The target is a LOB domain-containing protein from the fabids, a group of flowering plants; the sequence shown may be just one domain. The binder, a nanobody, meets it at a site formed mostly by helices, with a short connecting loop.

Target sequence: MSSGRCAACKYLRRKCPSDCIFSPYFPSNNPQRFAYVHKIYGANNVGKILKQVPVYLRTEAANSMHFEAQCRMEDKIVIS

Starting nanobody: EVQLVESGGGVVQPGGSLRLSCAASGSSIRFAVLAWYRQAPGKQRELVALIRRFGGTDSADSVKGRFTISRVNAKDTVYLQMNSLRPEDTALYYCYMLRIAGGRAYQYWGQGTLVTVSS

Predicted starting complex, target first:
Amino acid sequence: MSSGRCAACKYLRRKCPSDCIFSPYFPSNNPQRFAYVHKIYGANNVGKILKQVPVYLRTEAANSMHFEAQCRMEDKIVIS
Amino acid sequence: EVQLVESGGGVVQPGGSLRLSCAASGSSIRFAVLAWYRQAPGKQRELVALIRRFGGTDSADSVKGRFTISRVNAKDTVYLQMNSLRPEDTALYYCYMLRIAGGRAYQYWGQGTLVTVSS
């Protein structure tokens, strides 16, 4: 239980609920990770994707989104 | 149409080995995350092992040191090498593929291959 907001909620300037879908995958110690993913996907789509995926693979889904977002922002070929 | 087809299941004695294969058709596995899940009778489906897009792997604690996931992208095939098998490894084993592309998550499950470990 933490009083601090995850990177997603800090970026979106909102209160972080106890059941935040973003919190386990976008910790506050890496704000750029959410910034990249938000720019390419938007917060609602990120949340939708995480909810579609089995819970034990959600970290990998977040990593995949982050990788694709980095590639698009760095003008690299999307490989996923 | 994307399909995952598992093979290699069978009956084996405790201490034995099996290698499961999962062949993908209709999509390359090159940049997908691949995983093996299993479900024993009366139990929930559980993650056994996963392999990331670029080869990093993780395994469930219950199979660490005994099971190894691998992939051969040129064959669009993912493998599970199962060594030192135990009766509690008896389950239906499923191949799973996750692709994130174009802002969407594409998920695919195989039909499963049965592994029975009996003394």
């Amino acid at each position: 239980m933490s009083s601090g907001r995850c990177a997603a909620c800090k970026y979106l300037r909102r209160k972080c609920p106890s059941d935040c879908i973003f919190s386990p995958y976008f910790p506050s110690n890496n704000p750029q990770r959410f910034a990249y993913v938000h720019k390419i996907y938007g917060a609602n789509n990120v949340g939708k994707i995480l909810k579609q995926v089995p819970v034990y693979l959600r970290t990998e889904a977040a990593n995949s989104m982050h990788f694709e977002a980095q590639c698009r922002m760095e003008d690299k070929i999307v490989i996923s | 149409e994307v399909q995952l087809v598992e093979s290699g299941g069978g009956v084996v004695q405790p201490g034995g080995s099996l290698r499961l294969s999962c062949a993908a058709s209709g999509s390359s596995i090159r940049f997908a995350v691949l995983a093996w899940y299993r479900q024993a009778p009366g139990k929930q489906r559980e993650l056994v092992a996963l392999i990331r897009r670029f080869g990093g792997t993780d395994s469930a604690d219950s199979v660490k040191g005994r099971f190894t996931i691998s992939r051969v992208n040129a064959k669009d095939t993912v493998y599970l090498q199962m060594n030192s098998l135990r009766p509690e490894d008896t389950a239906l084993y499923y191949c799973y593929m996750l692709r994130i592309a174009g802002g969407r998550a594409y998920q695919y499950w195989g039909q499963g291959t049965l592994v029975t470990v009996s003394s």

All structures and outcomes here are computed, so every verdict on binding is a prediction rather than a measurement. Numbering runs sequentially along each chain and follows no antibody scheme. Mutations are always in the binder, and each variant is compared with its parent, the best design so far.

## Arg53Ile

Suppose Arg53Ile were present in CDR2. Would the nanobody be a poorer binder?

Yes, it is predicted to be poorer. Arg53 hydrogen-bonds to target Ser64 and lies against target Phe67. Isoleucine is shorter and cannot make that side-chain bond, which may be why the variant finds no reliable pose.

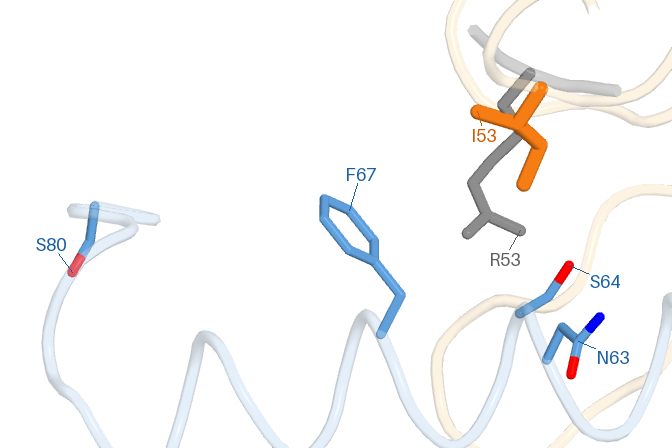
Arg53Ile near target Ser64 and Phe67, with the old side chain gray, the new one orange and target residues blue. These views use one predicted model apiece and draw its polar contacts as dashes; only those that persist from model to model count as bonds in the text.

## Arg52Asn

How does Arg52Asn, in CDR2, change binding?

It boosts predicted binding, and this variant becomes the parent. Arginine forms a salt bridge with target Glu60, while asparagine keeps the contact without the charge. A compact polar group may simply fit this spot better.

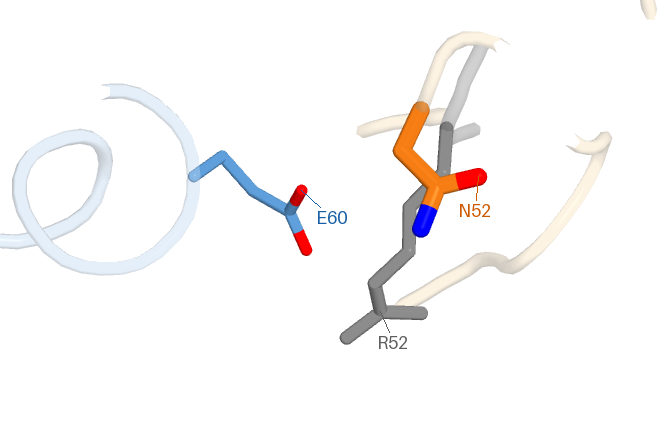
Arg52Asn beside target Glu60.

## Phe54Trp and Gly102Arg

Is it true that Phe54Trp in CDR2 and Gly102Arg in CDR3 would leave binding unaffected?

No, predicted binding rises, and both are carried forward. Tryptophan offers a broader ring to target Phe67, which phenylalanine already touches. Gly102 only grazes target Glu68 and Arg72, whereas Arg102 makes a backbone hydrogen bond to Glu68. Either mutation could be responsible.

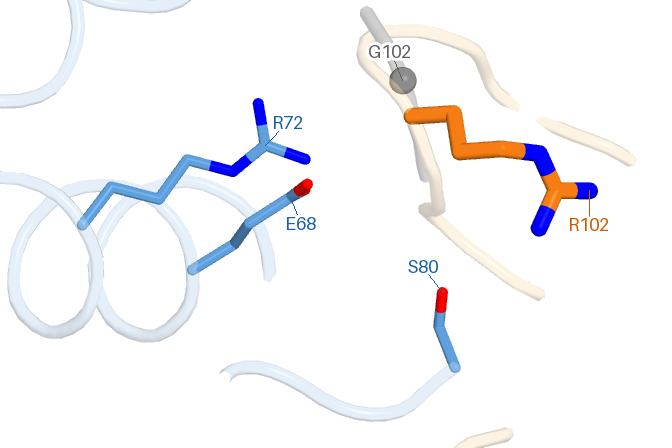
Gly102Arg near target Glu68, Arg72 and Ser80.

## Arg53Ala and Arg99Trp

Do Arg53Ala and the CDR3 mutation Arg99Trp improve or worsen binding?

They greatly worsen it in the model. In this parent, Arg53 only brushes target Ser64 and Phe67, and Arg99 target Ser80. Neither replacement keeps a stable contact, but such light losses hardly explain so large a drop.

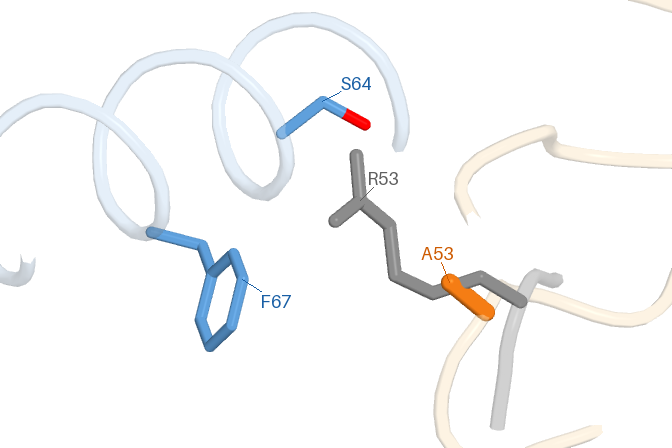
Arg53Ala near target Ser64 and Phe67.

## Tyr96Asp

Should I prioritize Tyr96Asp, at the base of CDR3?

No, predicted binding falls sharply. The tyrosine rests against target Pro54 and Leu57, and with aspartate no dependable pose emerges. A small, charged group is probably a poor substitute for a ring on this nonpolar patch.

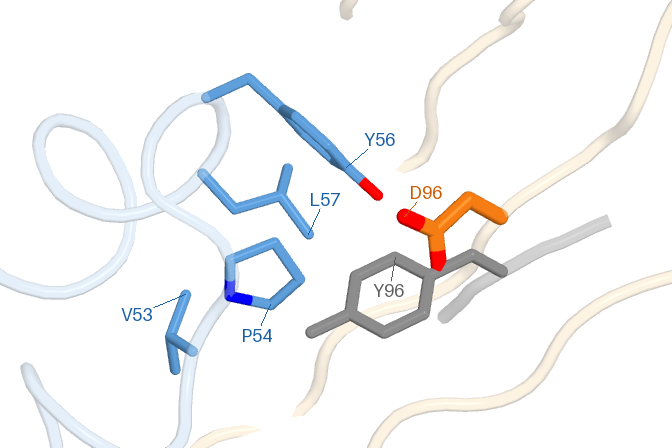
Tyr96Asp near target Val53, Pro54, Tyr56 and Leu57.

## Asn52Arg and Arg102Asp

Suppose Asn52Arg and Arg102Asp were both present. Would the binder be poorer?

Yes, much poorer by prediction. Arg52 restores the salt bridge to target Glu60, though that arrangement has already lost to asparagine. Asp102 gives up the backbone bond to target Glu68 and only skims Glu68 and Arg72. Repulsion from Glu68 may contribute, but the two effects cannot be separated.

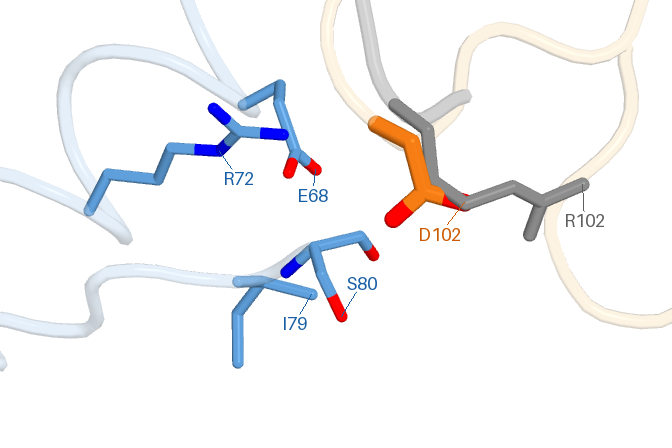
Arg102Asp near target Glu68 and Arg72.

## Arg53Lys and Arg104Ile

What do Arg53Lys and the CDR3 mutation Arg104Ile do to binding?

They erode predicted binding. Lys53 settles against target Ser64 but lacks arginine's light touch on target Phe67, while position 104 grazes target Ile49 with either side chain. Binder Arg102 also ends up near target Arg72, and these like charges may repel.

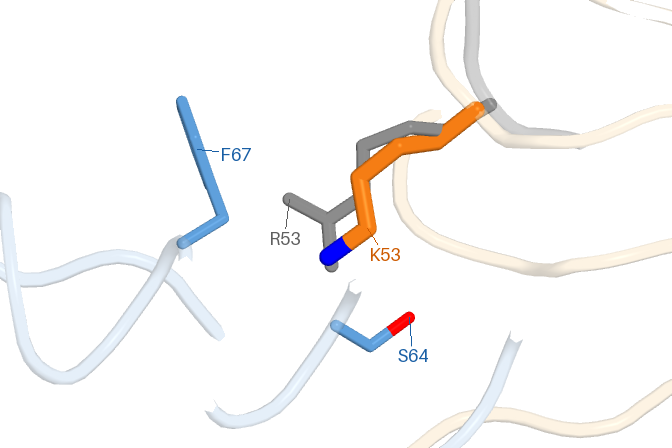
Arg53Lys near target Ser64 and Phe67.

## Asn52Leu

Is it true that Asn52Leu would leave binding unaffected?

No, predicted binding drops steeply. Asn52 sits against target Glu60, whereas the leucine variant has no convincing pose. The two side chains are similar in size, which suggests that the neighboring carboxylate needs a polar partner.

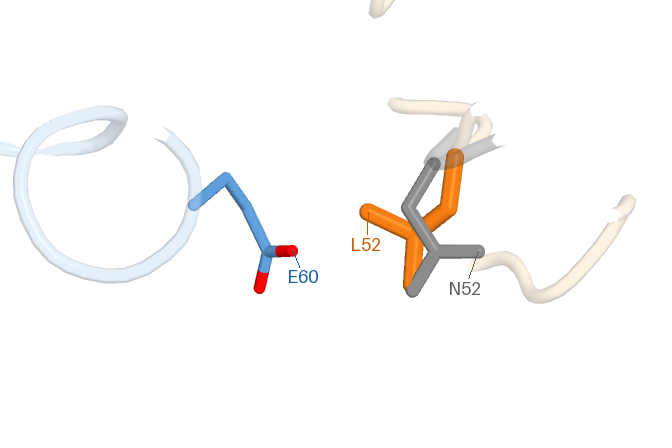
Asn52Leu beside target Glu60.

## Tyr96Phe

Does Tyr96Phe improve or worsen binding?

It worsens predicted binding considerably. Phenylalanine still meets target Pro54 and Leu57, but the binder's framework residue Tyr37 loses its contact with Leu57. Only a hydroxyl is removed, so that group may help organize this part of the interface.

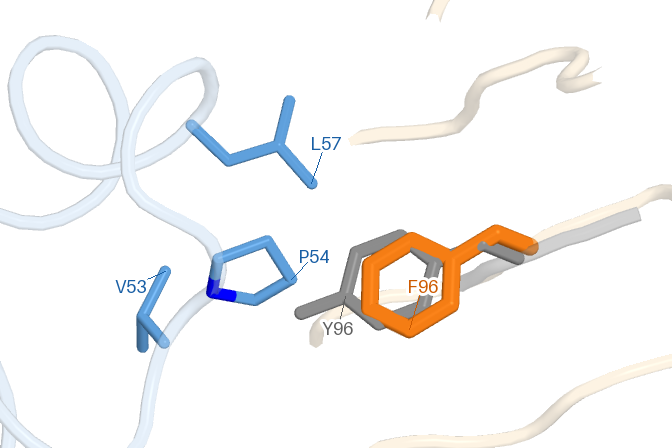
Tyr96Phe near target Val53, Pro54 and Leu57.

## Phe31Tyr

Should I prioritize Phe31Tyr, in CDR1?

There is no particular reason to: predicted binding is about the same, and the parent stays. Both rings lean on target Ile79, and the added hydroxyl appears to make little difference.

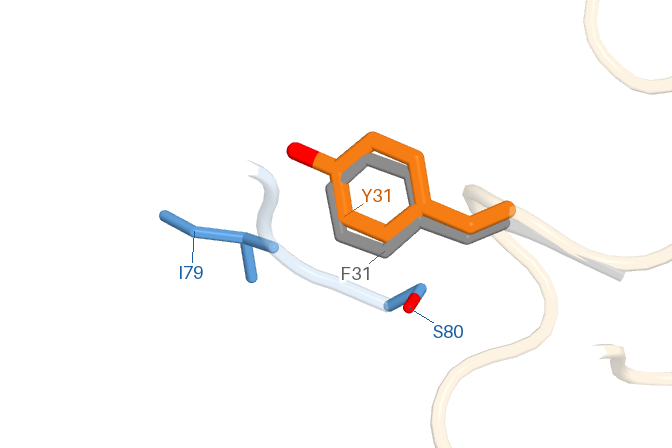
Phe31Tyr near target Ile79 and Ser80.

## Phe31His and Leu50Gly

Suppose Phe31His came with Leu50Gly in CDR2. Would the binder be poorer?

Yes, it is expected to be far poorer. The parent's Phe31 touches target Ile79 and its Leu50 touches target Leu57, but the variant cannot be placed with confidence. Histidine is more polar and glycine has no side chain, so either could undo a hydrophobic contact.

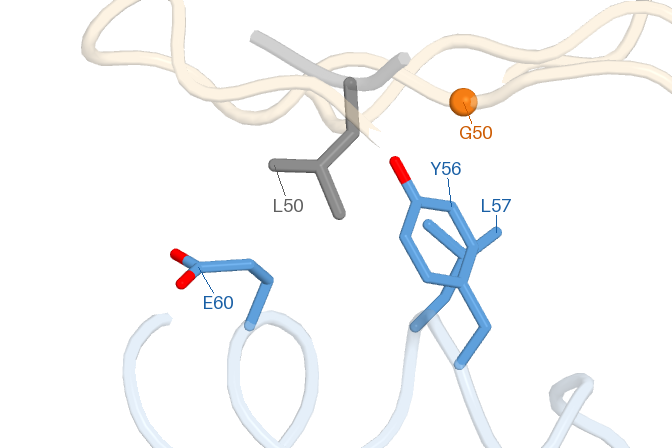
Leu50Gly near target Tyr56, Leu57 and Glu60.

## Ile100Leu

How does Ile100Leu, in CDR3, change binding?

It severely erodes predicted binding. Isoleucine contacts target Tyr41 and Ser64. Leucine keeps Ser64 and meets target Ala61 and Met65, but leaves Tyr41. Because the two are isomers, shape seems to matter here as well as hydrophobicity.

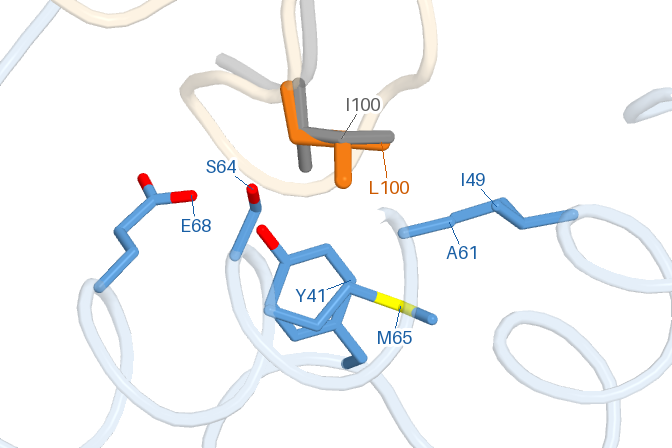
Ile100Leu among target Tyr41, Ala61, Ser64 and Met65.

## Leu50Tyr and Leu98Asp

Is it true that Leu50Tyr and the CDR3 mutation Leu98Asp would leave binding unaffected?

No, predicted binding falls a long way, with no trustworthy pose. In the parent, Leu50 meets target Leu57, and Leu98 meets target Val53 and Ala61. Tyrosine may crowd the first spot, or aspartate may bury a charge in the second.

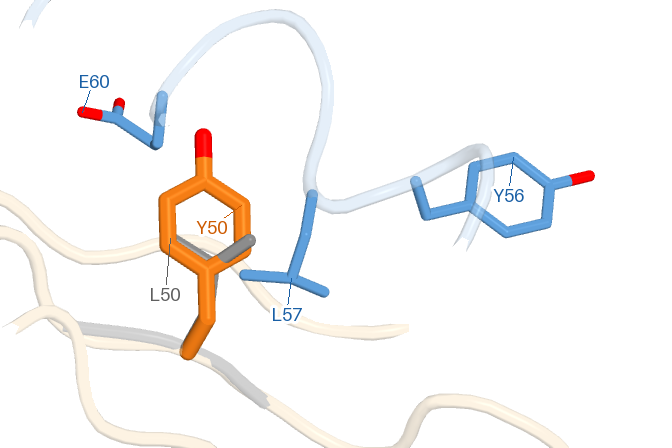
Leu50Tyr, laid onto the parent's pose, near target Tyr56, Leu57 and Glu60.

## Tyr96Ile and Ile100Leu

Do Tyr96Ile and Ile100Leu together improve or worsen binding?

They worsen it greatly in the model, and the pose becomes uncertain. The parent uses these positions to reach target Pro54 and Leu57, and target Tyr41 and Ser64, respectively. Ile100Leu is already costly alone, so the effect of Tyr96Ile remains unclear.

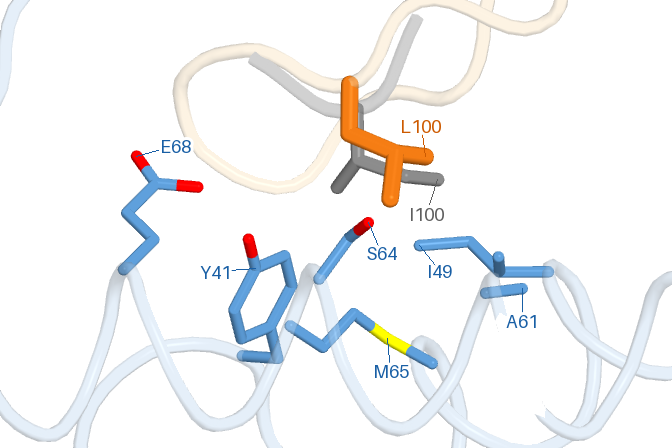
Ile100Leu, laid onto the parent's pose, among target Tyr41, Ala61, Ser64 and Met65.

## Ile100Lys

Should I prioritize Ile100Lys?

No, predicted binding plummets. Isoleucine's fit against target Tyr41 and Ser64 gives way to an unreliable pose. A long, charged side chain probably matches neither the shape nor the largely nonpolar character of this spot.

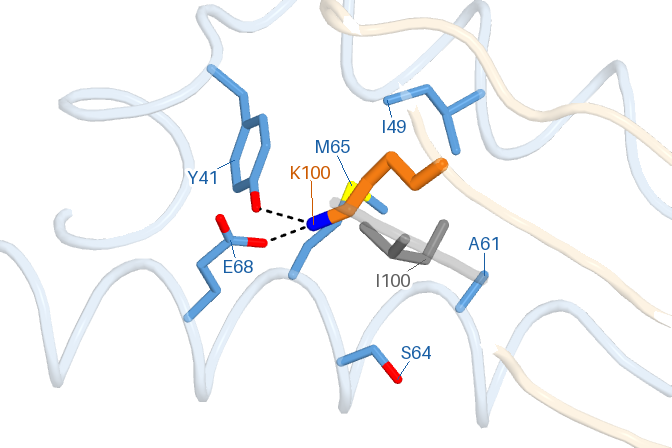
Ile100Lys among target Tyr41, Ala61, Ser64 and Met65.

## Arg104Tyr

Suppose Arg104Tyr were present. Would the binder be poorer?

Yes, the prediction is poorer. Arginine just brushes target Ile49, and tyrosine makes no lasting contact. That small difference does not readily explain the decline.

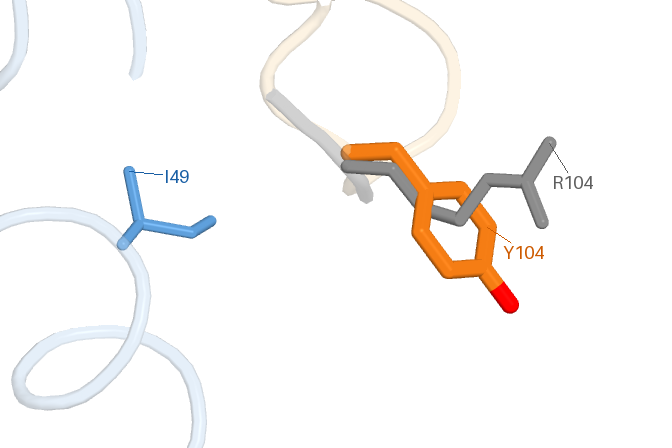
Arg104Tyr near target Ile49.

## Gly103Leu

How does Gly103Leu, in CDR3, change binding?

It boosts predicted binding and gives a new parent. Leucine keeps glycine's backbone hydrogen bond to target Asn45 and adds side-chain contacts with target Tyr41 and Arg72, plausibly filling unused space. Binder Arg53 also gains a salt bridge to target Glu68.

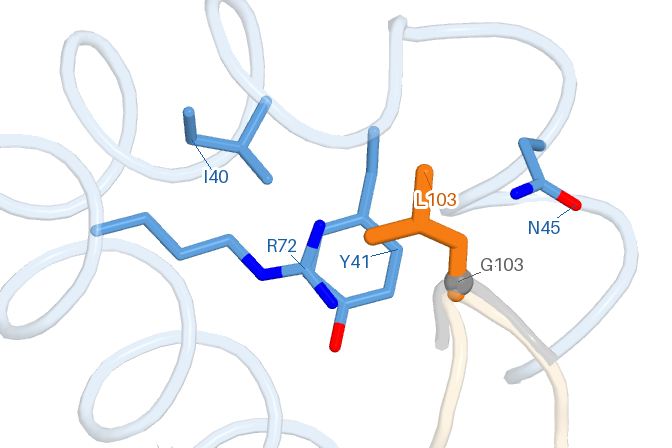
Gly103Leu near target Ile40, Tyr41, Asn45 and Arg72.

## Phe31Leu and Val33Arg

Is it true that Phe31Leu and Val33Arg, both in CDR1, would leave binding unaffected?

No, predicted binding drops heavily, and no credible pose remains. Phe31 has no consistent target contact in this parent, while Val33 sits against target Glu60. Arginine complements that charge but may be too bulky, although its effect is not isolated.

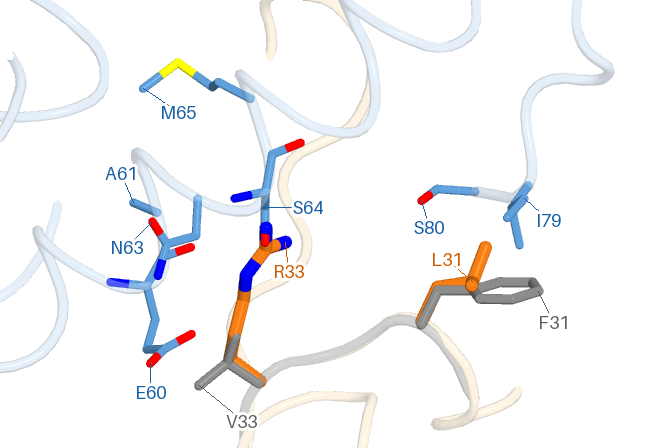
Val33Arg and Phe31Leu, laid onto the parent's pose, near target Glu60, Ser64 and Ile79.

## Arg53Pro

Does Arg53Pro improve or worsen binding?

It worsens predicted binding. Arginine lies against target Phe67 and pairs with target Glu68, and proline holds neither contact. Binder Phe31 now reaches Phe67, apparently without making up the loss.

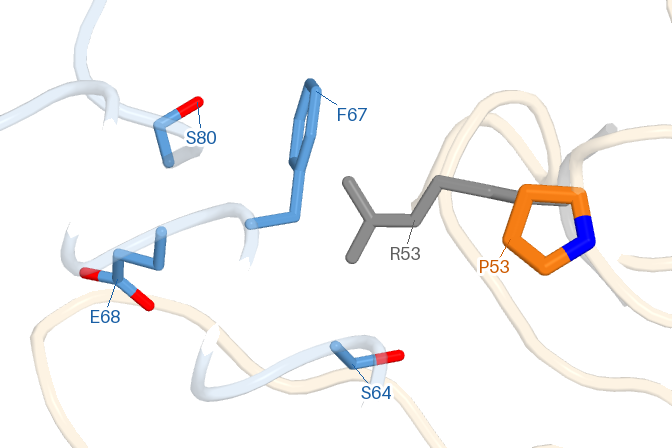
Arg53Pro near target Ser64, Phe67 and Glu68.

## The best design

The best design carries Arg52Asn, Phe54Trp, Gly102Arg and Gly103Leu. It is predicted to bind far better than the starting nanobody, and its interface is modeled with confidence.

Final sequence: EVQLVESGGGVVQPGGSLRLSCAASGSSIRFAVLAWYRQAPGKQRELVALINRWGGTDSADSVKGRFTISRVNAKDTVYLQMNSLRPEDTALYYCYMLRIARLRAYQYWGQGTLVTVSS

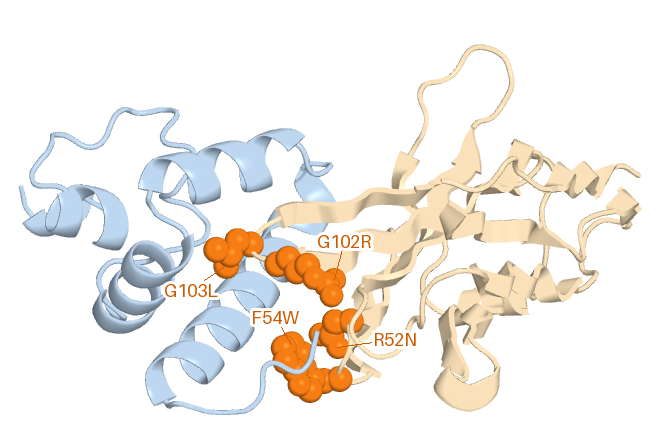
The whole final complex, with the target pale blue, the binder pale orange and side chains that differ from the start as orange spheres.

## What does this target want from a binder?

The predictions favor close-fitting hydrophobic side chains on the patch formed by target Val53, Pro54, Tyr56, Leu57 and Ala61. Binder Tyr37, Leu47, Leu50, Tyr96 and Leu98 cover it, and position 96 does best as tyrosine, hydroxyl included. Around target Tyr41, they favor isoleucine at binder position 100, which also meets target Ser64 and Met65, and leucine over glycine at 103. Hydrogen bonds run from the backbone of binder Leu103 to target Asn45, and from binder Gln107 to the backbone of target Gln52.

Target Glu60 is best served by small, polar asparagine at binder position 52, which hydrogen-bonds to it in the final model, with Val33 alongside. Binder Arg53 spans target Phe67 and Glu68, and every variant replacing it fares worse. Trp54, against Phe67, and Arg102 are favored as a pair. Arg104 seems worth keeping despite its faint contact, while position 31 tolerates phenylalanine or tyrosine.

The models argue against putting charges on the hydrophobic contacts, placing leucine at 52, or assuming that a salt bridge must help. Even conservative swaps such as Tyr96Phe and Ile100Leu carry a large predicted cost.